# Nanobody swaps against an actinomycete metallo-beta-lactamase domain protein

The binder covers a surface built mostly from loops, where histidines and charged side chains mix with exposed methionine, phenylalanine and tryptophan. This surface belongs to a metallo-beta-lactamase domain-containing protein from Actinomycetes. The binder is a nanobody that meets it with all three CDR loops and part of the framework. All structures and changes in binding described here are computed, and none is measured.

Target sequence: MLIDDDLRLTKTSVGPMDNNAYLLTVGDDALLIDAAAEADVLLNQVQGLNLVGVVTTHRHHDHIGALAEVIAATGAHAYAGRPDAAAITEATGVACREVWDGDEIELGPVRLQVIGLVGHTPGSITLALSPADGPVRLFTGDSLFPGGVGKTWRPGDFVTLLADVEAKLFEPYGDDTIVHPGHGADTTLGAERPHLDEWRARGW

Starting nanobody: QVQLQESGGGLVQPGGSLRLSCAASGSLFKYYDFGWYRQPPGKQREWVATIESGGYTYYADSVKGRFAISRDNAKNTVYLQMNDLKPEDTAVYYCNAFRGFLDSWGQGTQVTVSS

Predicted starting complex, target first:
């Protein structure tokens, strides 16, 4: 779909875990977010494009299943959140450029802001896309979904993740902001914001 | 969708050992993360241990050094080896399979540590 002038977004559900792979294109340049599965499908989508990068939102294996094959076929740069990068390299053999909270990733003239969100994994990242026209888009991986934040298990991880999500996503961005999660359907910050107290009381 | 069945609970004396098993149905076992949780009598369910699909393990402070979580992808089974059991470990133990936001729970297995 066309986001802004020549900026396009393609969402593809891949693999048996319903992982969302997001392809951003501007002109002939492309950025892929989560090469999760079905490398042949992903490679077909980037055919004829200059794939400049693949961003991995976090280290869980269902989000990295096609990473090695896509990098080998395209020569794209692999990006990962600093605390997760070593685990991704260990699992895939792919050297990752480390990014973290406050960094930017370039796609031609477009800048995606990197936001570190600790709790689901130590090194989960969200990418913020702020187009010239239309709403901000957040590619949240498994940190924020319709109905809640991602699964946590250690004491304090839920409180940490919810605090990060509130301070770094809900507070700075408006209600029309679109959320593109690592699995399943999109949402908006406006649809989810009324439920924050419910999530806090629920504890998950 | 994954279905989970716990086994291996029972009555044990303090200082004893038990191994819990969680058998998972379906072909997607290797993609799930798994956790063990427990519910002591009259208390809320609490987290015990997690094993990610990639093999990383995490433990609650109260069980660290005494419990070991493992997985066998060939047998679609997650284990919790519990050593040096204490009366406060008495609980119903639940297996949890999860990815992202979505999860599935087993029915639980009773562990009783009595002096």

Numbering runs sequentially along each chain, without an antibody scheme. Every swap is in the nanobody, and each mutant is built on and compared with the best design so far.

## 1. Positions 99 and 101

This CDR3 mutant has lysine in place of Arg99 and glycine in place of Phe101. The arginine hydrogen-bonds to target His183 and the Met17 backbone, while the phenylalanine rests on target Phe145, Gly147, Gly148 and Trp204.

The pair is predicted to be neutral and is not kept. Lys99 forms a salt bridge with target Asp62 and a hydrogen bond to His60, but Gly101 finds no lasting partner, and two hydrogen bonds to target Lys151 disappear. Gains and losses may cancel.

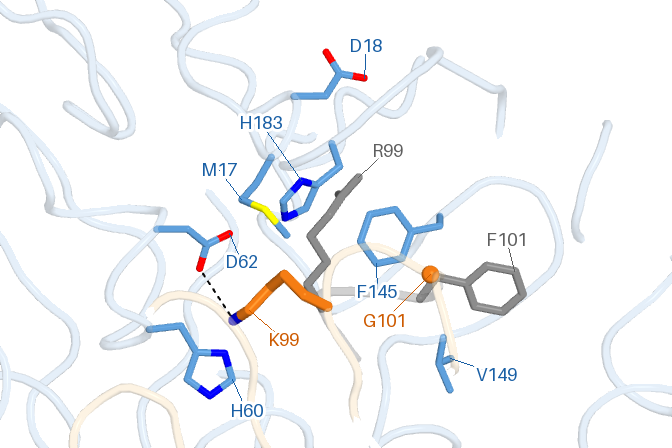
Lysine in place of Arg99 and glycine in place of Phe101 near target Met17, Asp62 and Phe145, with old side chains gray, new ones orange and target residues blue. Only one of the repeated predictions is pictured each time, with dashes for its possible hydrogen bonds; a bond that most other predictions lack is treated as absent in the text.

## 2. Position 56

The swap is isoleucine in place of Tyr56, a CDR2 residue lying against Ala87 on a target helix.

It is predicted to weaken binding and is dropped. The complex cannot be modelled reliably, so the new contacts are unknown. A branched side chain may cover this spot less well than a flat ring.

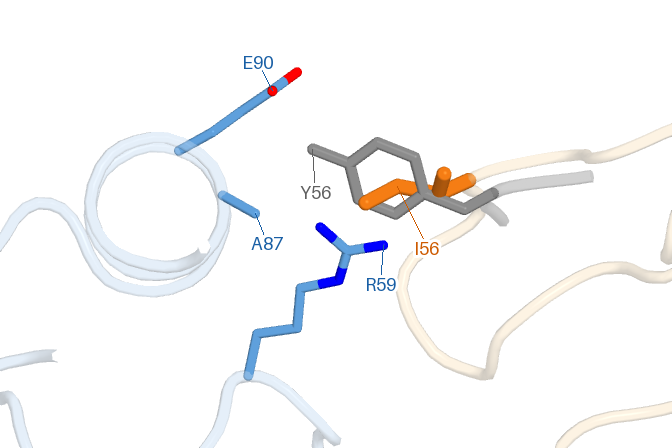
Isoleucine in place of Tyr56, with target Arg59, Ala87 and Glu90.

## 3. Position 103

Here CDR3 has alanine in place of Asp103, which forms a salt bridge with target Lys151.

The mutant is a poorer predicted binder, so the aspartate stays. Its placement on the target is uncertain, but alanine cannot pair with a lysine's charge, which is the likely cost.

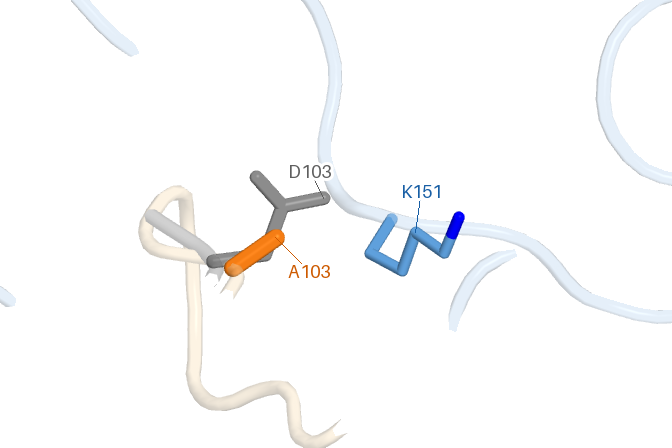
Alanine in place of Asp103, with target Lys151.

## 4. Positions 31 and 101

This mutant combines phenylalanine in place of Tyr31 with asparagine in place of Phe101. The CDR1 tyrosine touches target Pro16 and Met17, and the CDR3 phenylalanine covers the patch around target Phe145.

Together they are predicted to strengthen binding, giving a new best design so far. Phe31 lies against target Met17 and Asp62, and Asn101 touches only Phe145. Binder Asp33 and Ser53 gain hydrogen bonds to target His60 and the His61 backbone, respectively, while binder Glu52 loses its bond to His60. A closer fit along these histidines may explain the gain, which cannot be assigned to either swap.

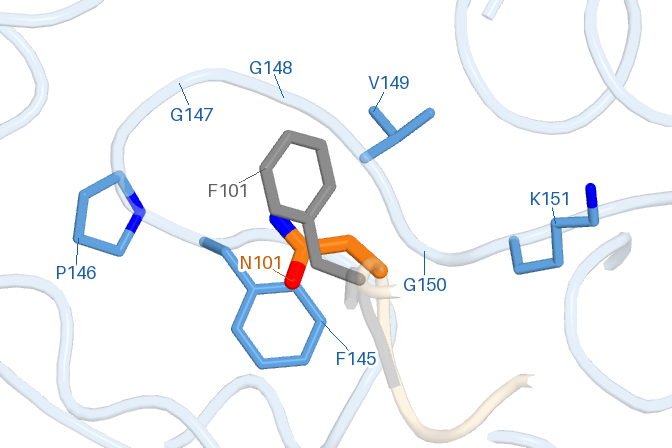
Asparagine in place of Phe101, with target Phe145 through Lys151.

## 5. Position 32

CDR1 takes valine in place of Tyr32, whose ring sits against target Met17.

Binding is predicted to weaken sharply, and the tyrosine is retained. Valine still reaches Met17, but the hydrogen bonds just gained by binder Asp33 and Ser53 vanish, and binder Arg99 picks up target His60 and Asp62. The ring may help hold the neighboring loops in position.

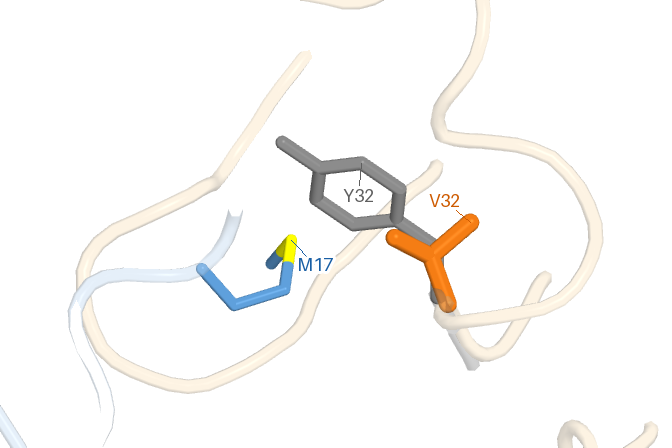
Valine in place of Tyr32, with target Met17.

## 6. Position 31

This mutant carries lysine in place of Phe31, which contacts target Met17 and Asp62.

The swap is predicted to be strongly deleterious and is discarded. Lys31 keeps Met17 but loses Asp62, forming no salt bridge despite the opposite charge. The site seems to suit a ring better than a flexible, charged chain.

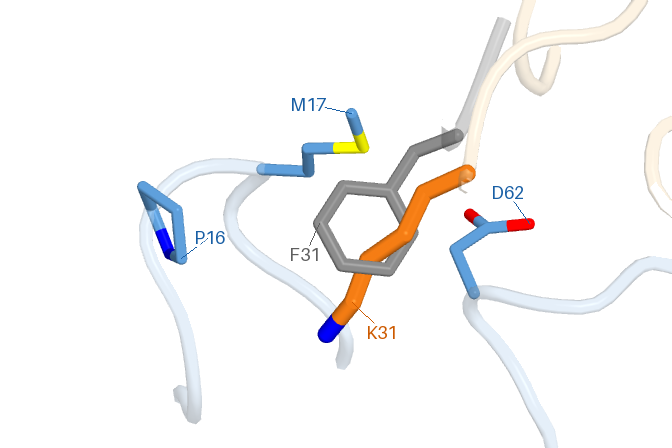
Lysine in place of Phe31, with target Pro16, Met17 and Asp62.

## 7. Positions 53 and 56

CDR2 receives isoleucine in place of Ser53 and lysine in place of Tyr56. The serine hydrogen-bonds to the backbone of target His61, and the tyrosine now lies against target Arg59 and Ala87.

The result is a much poorer predicted binder, with no dependable model of the complex, and neither swap is kept. Isoleucine lacks serine's hydroxyl, and lysine could bring positive charge near target Arg59. Either might be responsible.

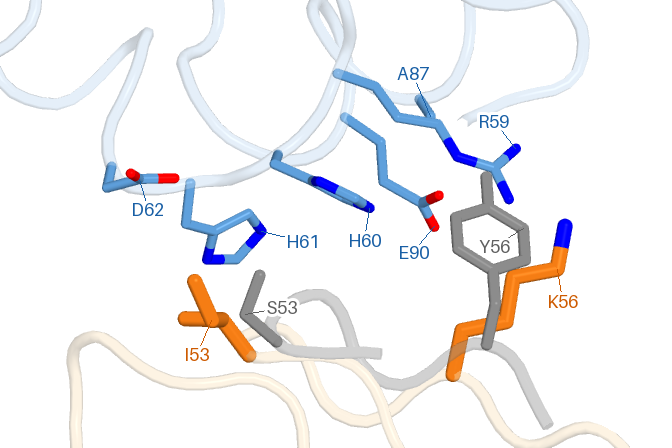
Isoleucine in place of Ser53 and lysine in place of Tyr56, with target Arg59, His61 and Ala87.

## 8. Positions 28 and 101

The swaps are glutamate in place of Leu28 and glycine in place of Asn101. The CDR1 leucine nestles against target Pro16 and Met17, and the asparagine touches target Phe145.

This pair is predicted to weaken binding greatly and is set aside. The binding mode is unresolved. A charge on the nonpolar Pro16 and Met17 patch is a plausible cause, since Gly101 also appears in the neutral first mutant, though that has a different background.

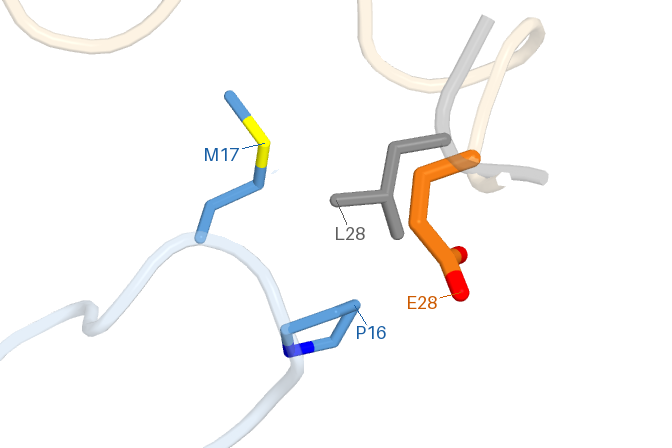
Glutamate in place of Leu28, with target Pro16 and Met17.

## 9. Position 54

This mutant has leucine in place of Gly54, a CDR2 residue that only grazes target His61.

The swap is predicted to be beneficial and joins the best design so far. Leu54 reaches target Arg59, His61, Ile64 and Ala91, apparently filling a partly nonpolar space that glycine leaves open. Binder Lys30 and Phe31 also meet His61, and binder Glu52 regains its hydrogen bond to target His60.

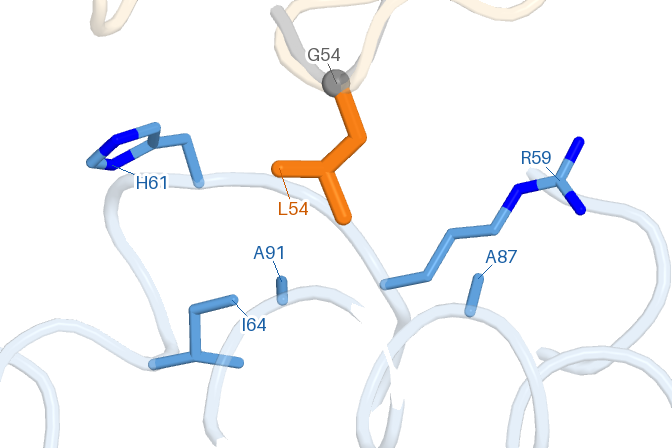
Leucine in place of Gly54, with target Arg59, His61, Ile64 and Ala91.

## 10. Positions 56 and 58

Two CDR2 hydroxyls are removed, with phenylalanine in place of both Tyr56 and Tyr58. Tyr56 contacts target Arg59 and Ala87, while Tyr58 hydrogen-bonds to Arg59 and leans on target Trp153 and Arg154.

The mutant is a poorer predicted binder and is not adopted. Phe56 keeps its contacts, but Phe58 retains only Arg154, and binder Glu52 loses its bond to target His60. Position 58 may pay for losing a polar contact without gaining another, although the swaps are not tested separately.

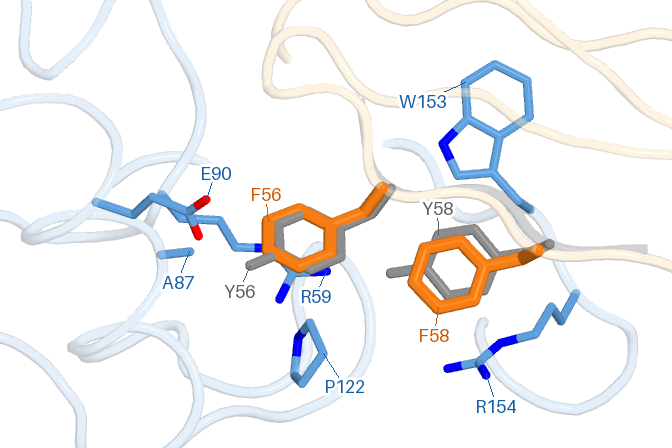
Phenylalanine in place of Tyr56 and Tyr58, with target Arg59, Ala87, Trp153 and Arg154.

## 11. Positions 31 and 100

This mutant pairs arginine in place of Phe31 with tyrosine in place of Gly100. The phenylalanine touches target Met17, His61 and Asp62, and the CDR3 glycine makes a backbone-to-backbone hydrogen bond with target Lys151.

Predicted binding is far weaker, so both swaps are dropped. Tyr100 reaches target Phe145 and His183 but gives up the backbone bond. Arg31 and binder Tyr32 both lose target Met17. The earlier lysine makes a positive charge at 31 suspect, but added bulk at 100 could also contribute.

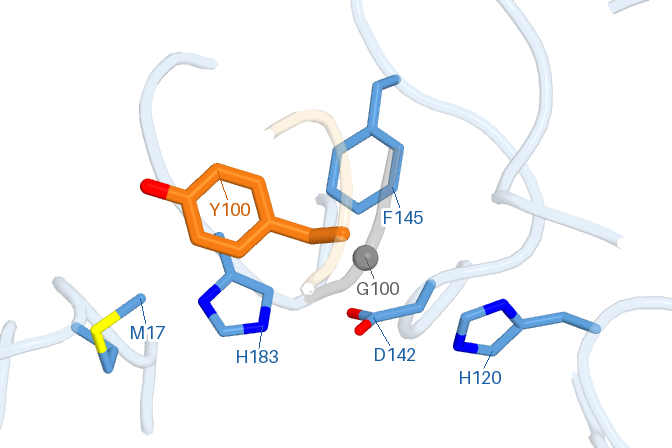
Tyrosine in place of Gly100, with target His120, Asp142, Phe145 and His183.

## 12. Position 99

The swap is isoleucine in place of Arg99, which contacts and hydrogen-bonds to target His183 and Met17, the latter bond going to the backbone.

It is predicted to be deleterious and is not kept. Ile99 touches target Met17 and Asp62, but its side chain cannot donate hydrogen bonds, which probably accounts for some of the loss. Binder Tyr32, Trp47 and Glu52 also lose contacts.

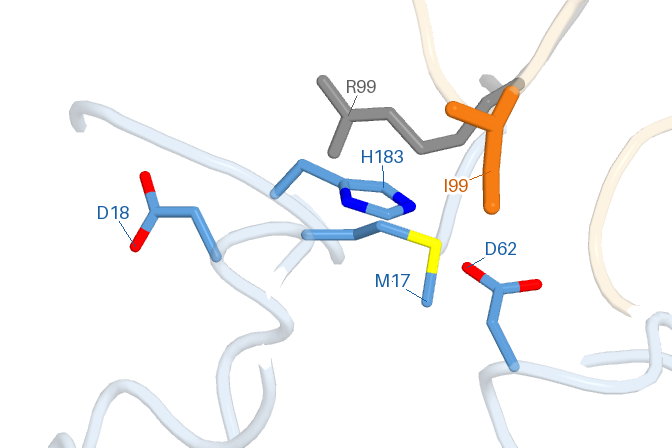
Isoleucine in place of Arg99, with target Met17, Asp62 and His183.

## 13. Positions 58 and 99

Here aspartate in place of Tyr58 accompanies isoleucine in place of Arg99. The tyrosine contacts target Arg59, Trp153 and Arg154, and the arginine contacts target Met17 and His183.

The combination is predicted to be neutral, leaving the best design so far unchanged. Asp58 forms a salt bridge with target Arg154, despite the like charge of nearby target Asp157. The backbone of binder Tyr59 also bonds to Arg154. Because Ile99 alone is predicted to weaken binding, Asp58 appears to compensate.

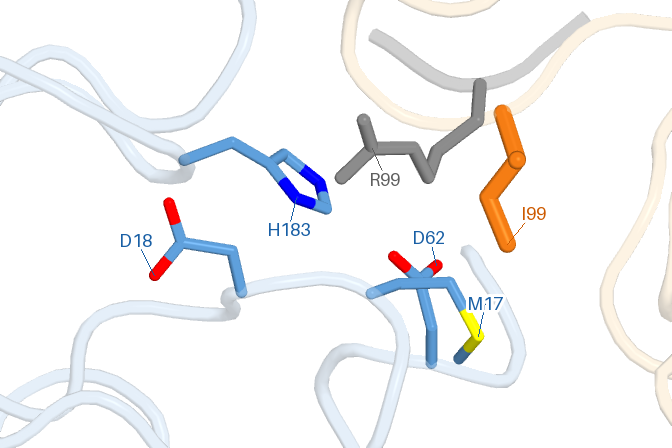
Isoleucine in place of Arg99, with target Met17, Asp18, Asp62 and His183.

## 14. Position 101

CDR3 takes arginine in place of Asn101, which touches target Phe145.

This makes a much poorer predicted binder, and asparagine stays. Arg101 keeps Phe145 and adds a hydrogen bond to the target Pro146 backbone, while binder Glu52 and Ser53 lose contacts. The local contacts do not explain so large a drop, though positive charge near target Lys151 may be unfavorable.

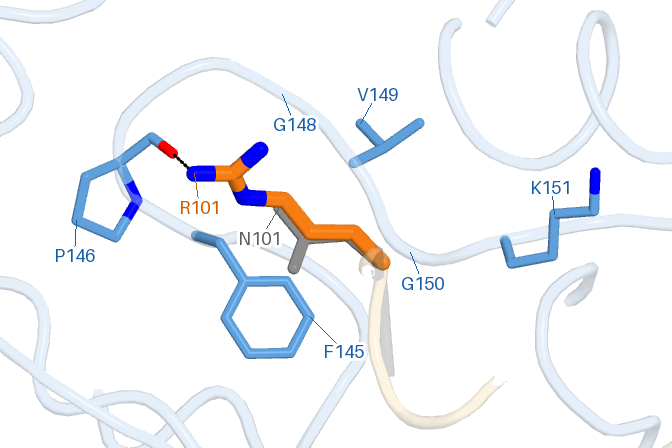
Arginine in place of Asn101, with target Phe145, Pro146 and Lys151.

## 15. Positions 52 and 96

This mutant has threonine in place of Glu52 and tryptophan in place of Asn96. The CDR2 glutamate forms a salt bridge with target Arg59, hydrogen-bonds to His60 and touches Trp153. The CDR3 asparagine just brushes target Lys151.

The pair is predicted to be highly deleterious and is rejected. No trustworthy arrangement of the complex emerges. Losing the salt bridge, crowding the interface with tryptophan, or both could be the cause.

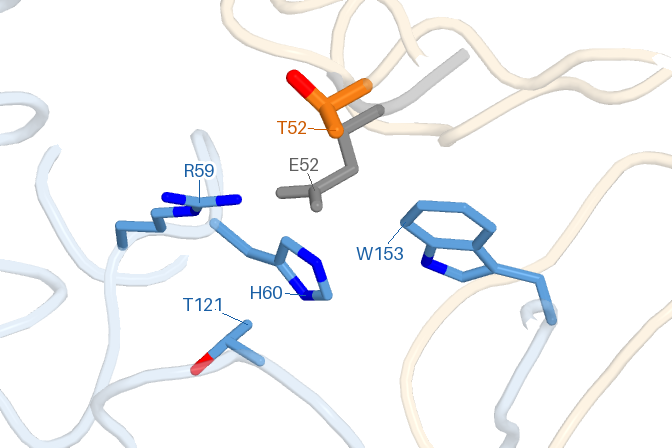
Threonine in place of Glu52, with target Arg59, His60 and Trp153.

## 16. Position 33

The swap is serine in place of Asp33, a CDR1 residue that lies against target His60 and hydrogen-bonds to it.

It is predicted to strengthen binding and is carried forward. Ser33 scarcely reaches His60 and no contacts are added, so the contacts do not account for the gain. Removing a partly buried charge may be worth more than the lost bond.

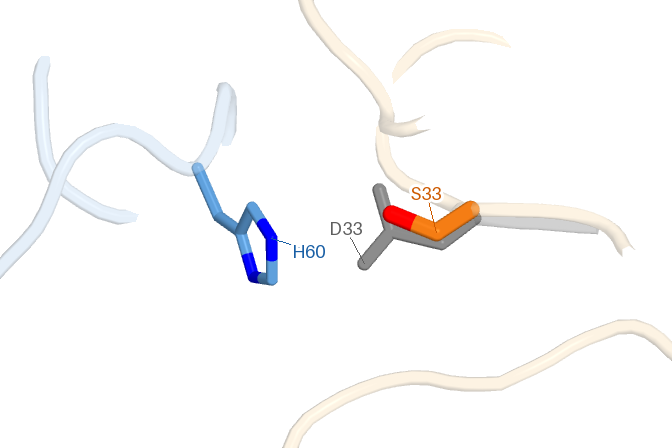
Serine in place of Asp33, with target His60.

## 17. Positions 58 and 98

This mutant combines aspartate in place of Tyr58 with glycine in place of Phe98. The tyrosine contacts target Arg59, Trp153 and Arg154, and the CDR3 phenylalanine presses against target Lys151 and Trp153.

It is a better predicted binder, and both swaps are kept. Asp58 again pairs with target Arg154 while sitting near Asp157, and Gly98 makes almost no contact. Binder Ser33 and Tyr37 now meet target Trp153, and the binder Tyr59 backbone bonds to Arg154. Similar changes in mutant 13 suggest that Asp58 drives this rearrangement, but the glycine's own effect is unknown.

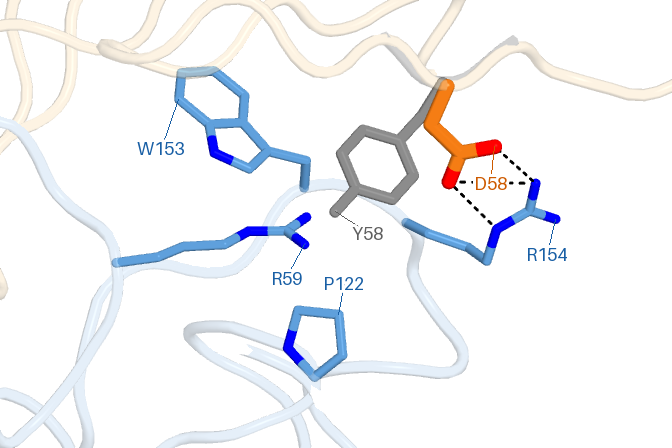
Aspartate in place of Tyr58, with target Arg59, Trp153 and Arg154.

## The resulting design

Mutant 17 is the best design overall. It is a far better predicted binder than the starting nanobody, and its interface is modelled with confidence. It differs from the start by Phe31, Ser33, Leu54, Asp58, Gly98 and Asn101.

Final nanobody: QVQLQESGGGLVQPGGSLRLSCAASGSLFKFYSFGWYRQPPGKQREWVATIESLGYTDYADSVKGRFAISRDNAKNTVYLQMNDLKPEDTAVYYCNAGRGNLDSWGQGTQVTVSS

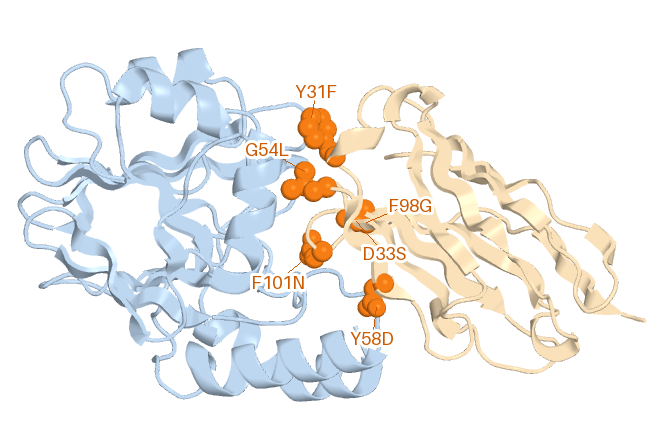
The whole final complex, with the target pale blue, the binder pale orange and side chains that differ from the start as orange spheres.

## What this target wants from a binder

The predictions favor nonpolar cover around target Pro16 and Met17, supplied by binder Leu28 and rings at 31 and 32. Beside target His61, they favor leucine at binder position 54, reaching toward target Ile64 and Ala91, with Ser53 and Tyr56 retained alongside.

They also favor acidic partners for the target's positive side chains: binder Glu52 for Arg59, Asp58 for Arg154 and Asp103 for Lys151. Of these, Glu52 has the least direct support, as it is only changed in a pair. Binder position 99 suits a long hydrogen-bond donor, and Gly100 provides a backbone bond to target Lys151. Target Trp153 is enclosed by binder Ser33, Tyr37, Trp47, Thr50 and Asn96, with serine preferred over aspartate at 33.

In the binder, the predictions argue against positive charge at 31 or 101, valine at 32, isoleucine at 56 or 99 and loss of the acid at 103. Paired swaps give weaker grounds for avoiding charge at 28 and bulk at 53, 96 or 100.